Target, a TlpA family protein disulfide reductase from Gammaproteobacteria: MDEELTDIKAMKGQTIVINFWATWCPPCRREMTSLEKLYLETKDKDIVVLAVNIGEDIETVFSFINSIEPSPTFPILFDTDALIMEQWNVIGLPTTYVVNPRGMIAYKAIGGREFNHPDILEKVINLKKN

Starting nanobody, numbered sequentially: QVQLVESGGGLVQAGGSLRLSCAASGYTDSILEVGWFRQAPGKEREGVAAMTLLFDSTLYADSVKGRFTISRDKGKNTVYLQMDSLKPEDTATYYCAATTYGRGGRFFNHWGQGTQVTVSS

The two are predicted to dock like this:
């Protein structure tokens, strides 16, 4: 896993929350608001939220994002052939990794979460110190 | 901020080729992905190709697979769309767009002004 994180190094010094999701995934949809809240509460703290869409085209994702309220404001990236999902050993959706400022996976969450919960926020923010 | 400038559009006969360029300037280290979109008169804007720079991954609309290739020159902060085997239905204004991270980052939140591609029969 860590040997396959080649381009994450361009974002060194930042904590990265990487969420794997799809529009057909009900728990992905349910957690989306809390992920947005995490992003908004942490974007001034060198914390980045990236949502990697699995196997869907631009138009499908664009239509979905514009149909939900509030619409997410974090970056959404594409893994159309599910190659990144495979490299990261993602076997179910949603799956979220938190990568520390040194480029190492610090946390993995399988299944939906309330990402703006104070306990999660504290863990993510405190990775900067390590 | 990030600024995007497209170039390389023009008139070409069916079966011909064009290469579009998207030159990025400003806070280019914040760019996570670049996409090409197009809009023909009377039609909605549609995605053509995209490249996720963070994961080095590419995506193409079905209508252009095998004919169009997205690529980049990391040293020049430039992303290209090579368009081969062009058809009249490829006629459109082509736009470059980028997704950035940081304050106000969002799904394709920076756009160029567009470049016209016209494919004649």
């Amino acid at each position: 896993m860590d040997e396959e994180l080649t381009d994450i190094k361009a974002m060194k010094g930042q904590t990265i929350v990487i969420n794997f999701w799809a529009t057909w995934c009900p728990p992905c949809r349910r957690e989306m608001t809390s992920l947005e809240k995490l992003y908004l509460e942490t974007k001034d703290k060198d914390i980045v939220v990236l949502a990697v869409n699995i196997g869907e085209d631009i138009e499908t994702v664009f239509s979905f994002i514009n149909s939900i309220e509030p619409s997410p404001t974090f970056p959404i990236l594409f893994d159309t052939d599910a190659l990144i999902m495979e490299q990261w050993n993602v076997i179910g959706l949603p799956t979220t990794y938190v990568v520390n400022p040194r480029g190492m996976i610090a946390y993995k969450a399988i299944g939906g979460r309330e990402f703006n919960h104070p306990d999660i926020l504290e863990k993510v923010i405190n990775l900067k110190k390590n | 901020q990030v600024q995007l400038v497209e170039s390389g559009g023009g008139l070409v006969q069916a079966g011909g080729s064009l290469r579009l360029s998207c030159a990025a300037s400003g806070y280019t280290d914040s760019i996570l992905e670049v996409g090409w979109f197009r809009q023909a008169p009377g039609k909605e804007r549609e995605g053509v190709a995209a490249m996720t720079l963070l994961f080095d991954s590419t995506l193409y609309a079905d209508s252009v697979k095998g004919r169009f290739t997205i690529s980049r020159d990391k040293g020049k902060n430039t992303v290209y769309l090579q368009m081969d085997s062009l058809k009249p239905e490829d006629t459109a204004t082509y736009y470059c767009a980028a997704t950035t991270y940081g304050r106000g980052g969002r799904f394709f939140n920076h756009w160029g002004q567009g470049t016209q591609v016209t494919v004649s029969s």

All structures and binding changes below were computed predictions, not laboratory measurements.

## Trial 1

The starting nanobody received T52→I in CDR2, with G104→P and F108→L in CDR3. T52 had contacted target L77 and hydrogen-bonded to the F78 backbone, G104 had grazed Y39, and F108 had rested against F78. Predicted binding after these mutations deteriorated. No reliable pose emerged, and the loss of a hydroxyl, loop flexibility or an aromatic ring could each have contributed.

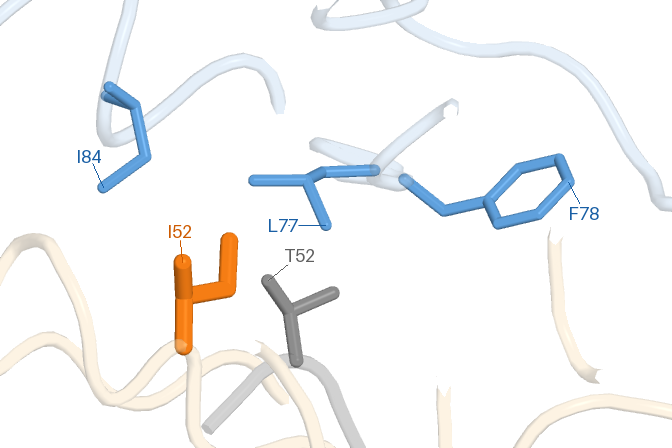
T52→I beside target L77, F78 and I84, with the old side chain gray, the new one orange and target residues blue. Each close-up shows one of several predicted models, with close polar atoms joined by dashes; only those that persist from model to model count as bonds in the text.

## Trial 2

S57→M replaced a CDR2 serine that hydrogen-bonded to the backbone of target F78. When introduced, it had little effect on predicted binding and was not kept. Methionine reached target L83 and I84, but both S57 and T52 lost their bonds to F78, while nanobody L59 and Y101 shifted contacts. Added hydrophobic contact may have offset the lost polar bonds.

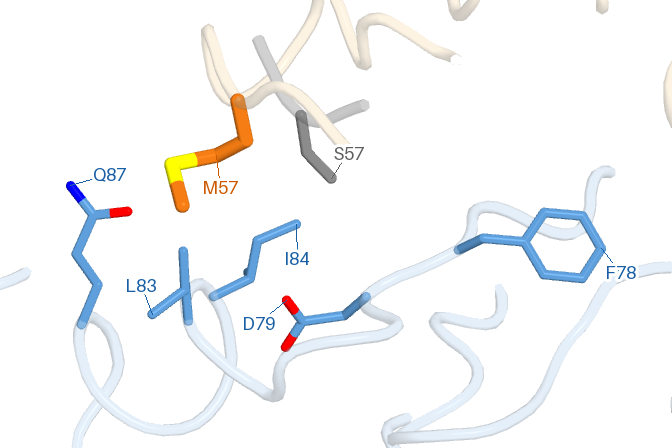
S57→M with target F78, D79, L83, I84 and Q87.

## Trial 3

T99→I, G102→P and R106→I altered CDR3. T99 had lightly touched target P75 and I76, the G102 backbone had hydrogen-bonded to Y39, and R106 had bonded to S71 and contacted T73. Judged against the running best, the set conferred diminished predicted binding. The variant could not be placed reliably. Isoleucine cannot supply arginine's side-chain hydrogen bonds and proline constrains the backbone, but neither effect was isolated.

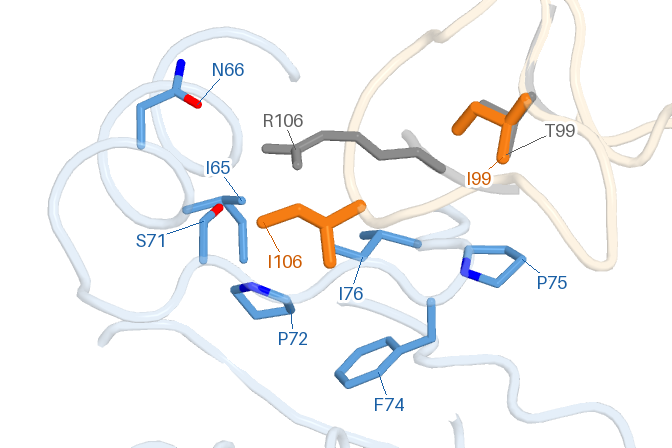
R106→I and T99→I, overlaid on the earlier pose, with target I65, N66, S71, P72, F74, P75 and I76.

## Trial 4

F108→S removed the CDR3 ring that lay against target F78. Modelled binding deteriorated. The pose became uncertain, probably because a small polar side chain could not cover the target's hydrophobic ring.

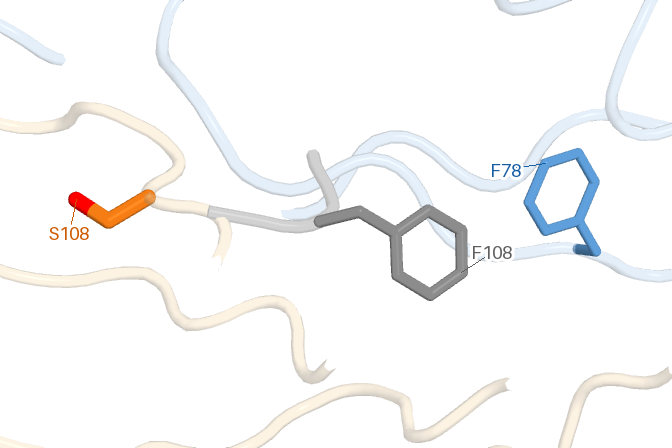
F108→S, overlaid on the earlier pose, with target F78.

## Trial 5

T52→W changed the CDR2 threonine that touched target L77 and bonded to the F78 backbone. This mutation impaired predicted binding. No dependable complex was obtained, suggesting that the position had little room beside the target strand or benefited from its hydroxyl.

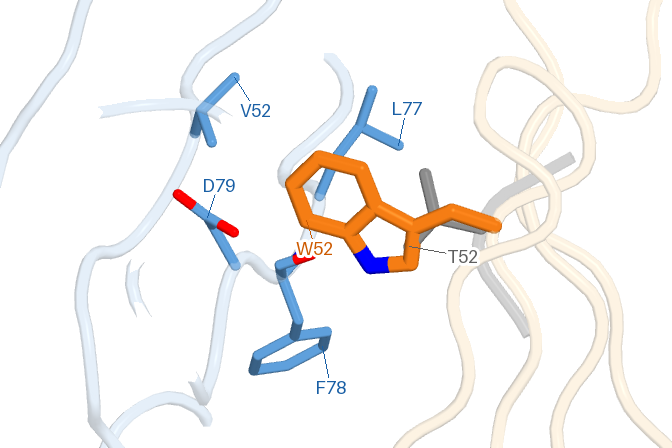
T52→W, overlaid on the earlier pose, with target V52, L77, F78 and D79.

## Trial 6

F107→M replaced a CDR3 ring that sat against target F62, I76 and F78. Judged against the running best, it conferred improved predicted binding and was carried forward. Methionine kept those contacts and added V61, although nanobody L32 lost touch with target M11. A flexible, unbranched chain may have fitted this hydrophobic patch between helix and strand better than a rigid ring.

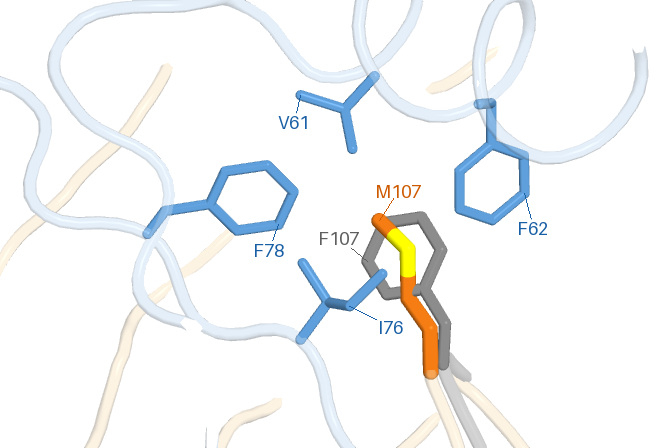
F107→M with target V61, F62, I76 and F78.

## Trial 7

A50→K lengthened a CDR2 residue that had only brushed target I58. Predicted binding deteriorated sharply. The variant had no trustworthy pose, plausibly because a long, charged side chain was forced into a tight, nonpolar space.

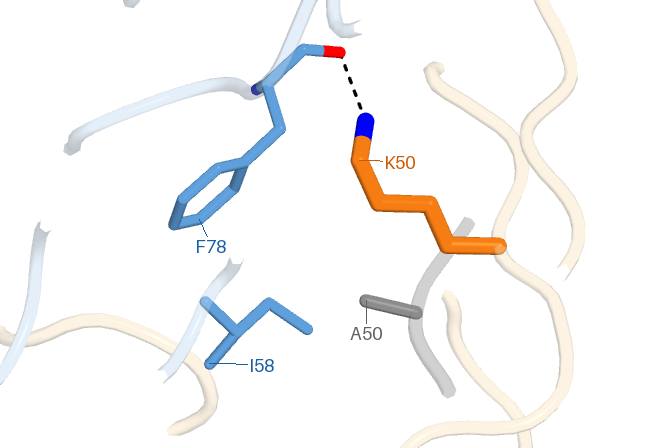
A50→K with target I58 and F78.

## Trial 8

D29→L and L32→F in CDR1 were combined with T99→F in CDR3. D29 had grazed target A10, L32 had lain against P75 and L77, and T99 had lightly touched P75, I76 and L77. Together, the mutations greatly impaired modelled binding. The pose was unresolved. New rings facing the same stretch of target might have crowded it, although D29→L could also have contributed.

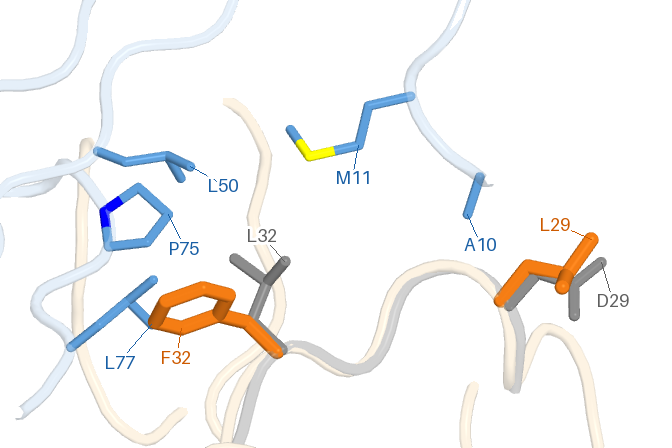
L32→F and D29→L, overlaid on the earlier pose, with target A10, M11, L50, P75 and L77.

## Trial 9

M107→I changed the CDR3 methionine that contacted target V61, F62, I76 and F78. Relative to the running best, it conferred diminished predicted binding. Isoleucine lost V61 while keeping the rest. Hydrophobicity alone thus seemed insufficient, and the shorter, β-branched chain probably fitted less well.

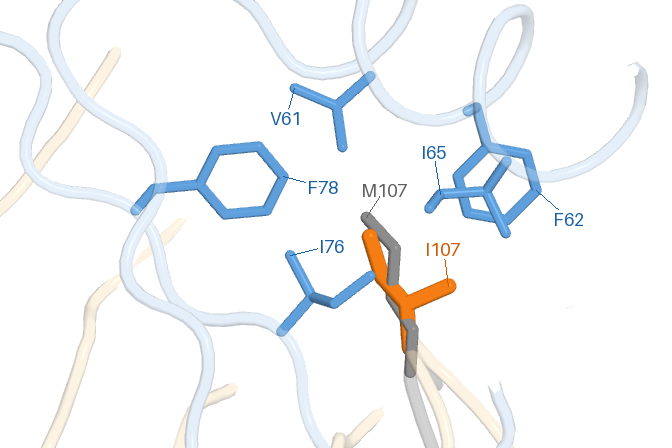
M107→I with target V61, F62, I65, I76 and F78.

## Trial 10

F55→L and S57→N in CDR2 accompanied G105→Q in CDR3. F55 had nestled against target V52, L77 and I84, whereas S57 had only skimmed F78 and D79, and G105 had skimmed T73, F74 and P75. Computed binding deteriorated greatly. No reliable pose remained. Shrinking the ring may have left a hydrophobic patch underfilled, but glutamine could equally have crowded the loop.

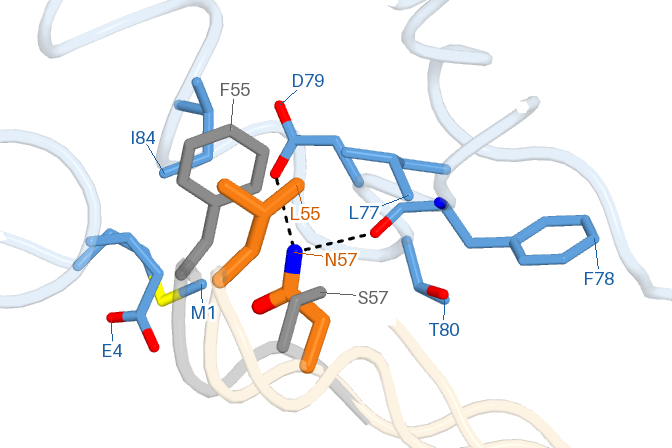
F55→L and S57→N with target M1, E4, L77, F78, D79, T80 and I84.

## Trial 11

S57→T and T58→V in CDR2 were paired with T99→V in CDR3. S57 had marginal contact with target F78 and D79, T99 with P75, I76 and L77, and T58 had no consistent partner. When introduced, the set severely impaired predicted binding. The complex could not be modelled with confidence, and the sparse original contacts did not explain so large a loss.

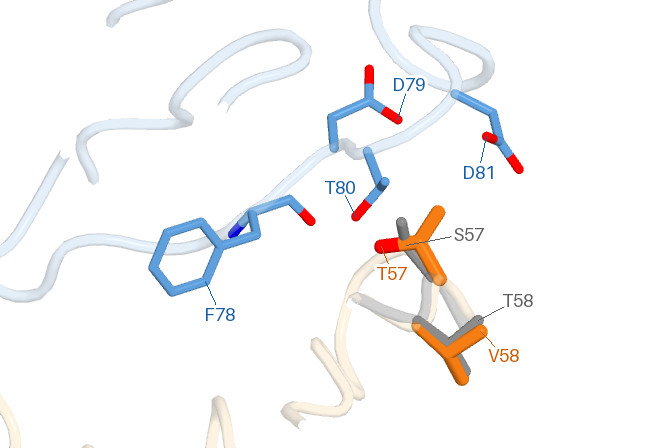
S57→T and T58→V, overlaid on the earlier pose, with target F78, D79, T80 and D81.

## Trial 12

G105→S added a side chain where CDR3 passed lightly over target T73, F74 and P75. Against the running best, it conferred no clear change in predicted binding and was not retained. Serine also grazed target Y39, but all its contacts stayed faint, suggesting that it was tolerated without contributing much.

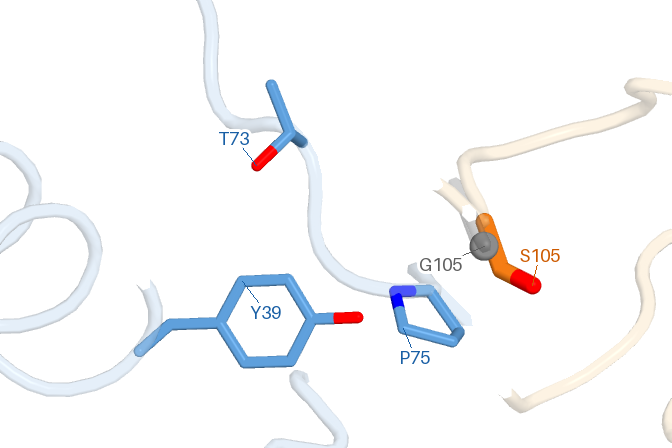
G105→S with target Y39, T73 and P75.

## Trial 13

S57→N in CDR2 joined T100→S and the reversion M107→F in CDR3. S57 had brushed target F78 and D79, T100 had brushed P75, and M107 had contacted V61, F62, I76 and F78. Predicted binding deteriorated. Yet asparagine hydrogen-bonded to target D79 and the F78 backbone and touched I84, phenylalanine added I65, and serine still grazed P75. These contacts did not explain the loss, although it agreed with the earlier preference for methionine at 107.

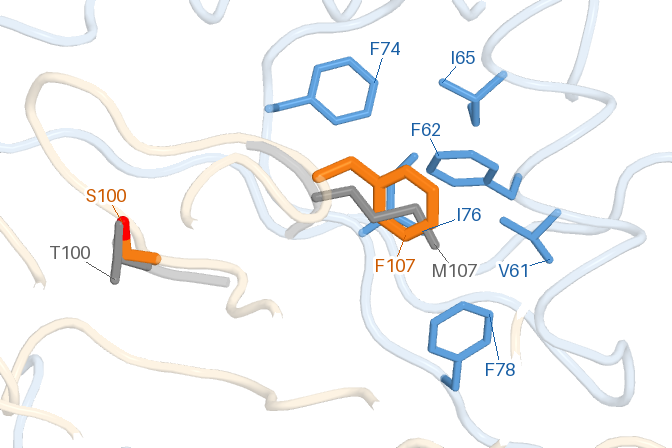
M107→F and T100→S with target V61, F62, I65, F74, I76 and F78.

## Trial 14

L54→V, D56→Y and L59→Q altered CDR2. L54 had contacted target I8, D56 had lacked a steady partner, and L59 had rested on F78 and T80. Together, they greatly improved predicted binding, and all were carried forward.

V54 kept target I8, reached L50 and formed a main-chain hydrogen bond with K9. Y56 lay along D7, I8 and K9, while Q59 contacted D79 and hydrogen-bonded to the backbones of T80 and D81. Nanobody T99 also settled against target L77. Glutamine's amide probably suited the exposed loop backbone, and removing an aspartate near target D7 may have helped, but no mutation could be credited alone.

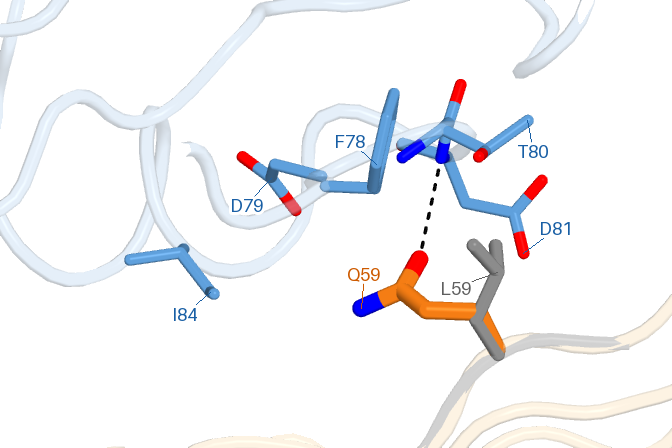
L59→Q, with the old binder overlaid on the new pose, beside target F78, D79, T80, D81 and I84.

## Trial 15

F108→Y added a hydroxyl to the CDR3 ring, which by then touched target I58 and F78. Judged against the running best, it conferred improved predicted binding and was kept. Tyrosine preserved both contacts. Elsewhere, nanobody Q59 gained a hydrogen bond to the target F78 backbone, and framework E44 approached the like-charged target E59. The benefit may have come from a subtle repositioning, since the ring's own contacts did not account for it.

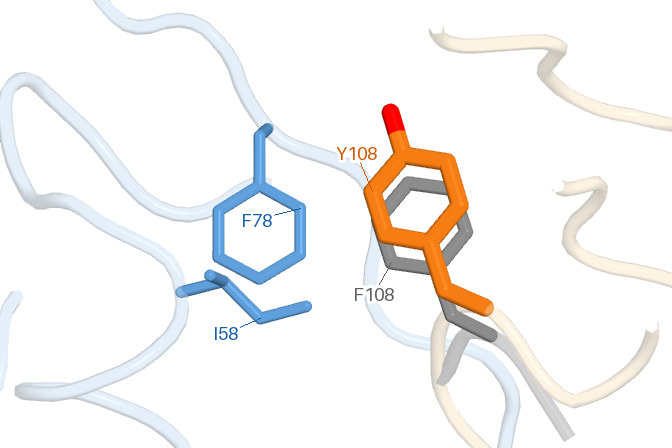
F108→Y with target I58 and F78.

## Trial 16

I31→L and E33→D in CDR1 were combined with Y56→V in CDR2. I31 had no stable target contact, E33 had touched target L77 and hydrogen-bonded to the F78 backbone, and Y56 now only grazed D7 and K9. Predicted binding deteriorated sharply, and the set was discarded. D33 lost the hydrogen bond and scarcely reached L77, V56 contacted D7, and L31 remained unengaged. Nanobody Q59 also lost its bond to the target D81 backbone. Aspartate's shorter reach was a plausible cause, though it was not tested alone.

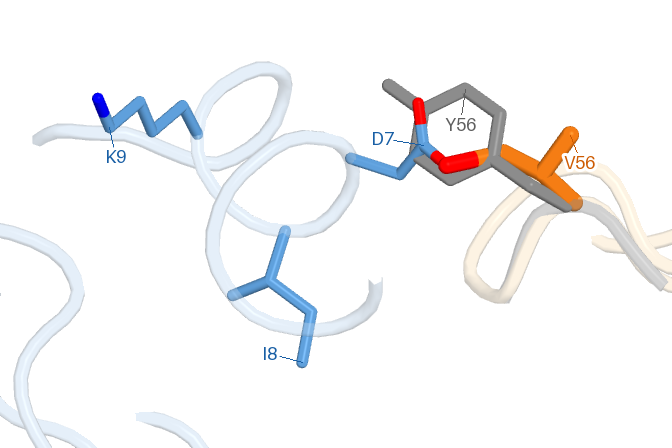
Y56→V with target D7, I8 and K9.

## Overall result

The best design came from trial 15 and carried L54→V, D56→Y, L59→Q, F107→M and F108→Y. Its interface was modelled with confidence, and its predicted binding far exceeded that of the starting nanobody.

Final sequence: QVQLVESGGGLVQAGGSLRLSCAASGYTDSILEVGWFRQAPGKEREGVAAMTLVFYSTQYADSVKGRFTISRDKGKNTVYLQMDSLKPEDTATYYCAATTYGRGGRMYNHWGQGTQVTVSS

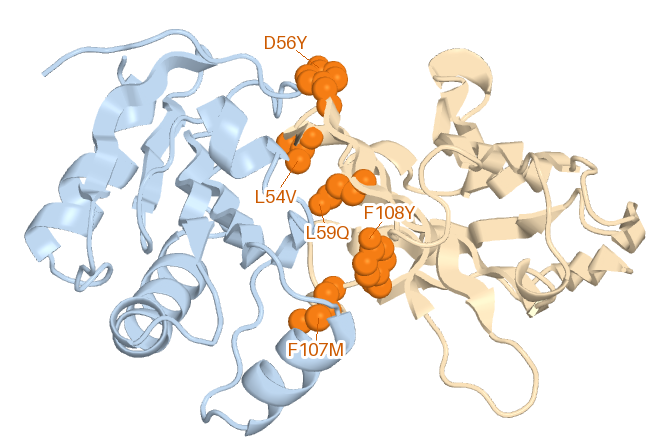
The final complex, with the target pale blue, the nanobody pale orange and side chains differing from the start as orange spheres.

The predictions favored well-fitted hydrophobic cover around the target's I76–F78 strand. Single mutations supported flexible methionine at nanobody position 107, facing target V61, F62, I65, I76 and F78, and an aromatic ring at 108, preferably tyrosine, over I58 and F78. Alongside these, nanobody L32 covered target P75 and L77, F55 met V52, L77, I84 and W88, and V54 met I8 and L50.

The favored design also offered polar side chains long enough to reach the target backbone, with E33 bonding to F78 and Q59 to F78, T80 and D81. Nanobody R106 bonded to target N66 and S71, and framework K65 formed a salt bridge with D81. Support for these individual roles, and for Y56, came only from modelled contacts or combined mutations.

The predictions disfavored lysine at nanobody position 50, tryptophan at 52, isoleucine at 107 and serine at 108. Combinations that placed proline in CDR3, replaced T99 with a hydrophobic residue, or shortened E33 or F55 also fared poorly, although blame within them remained uncertain.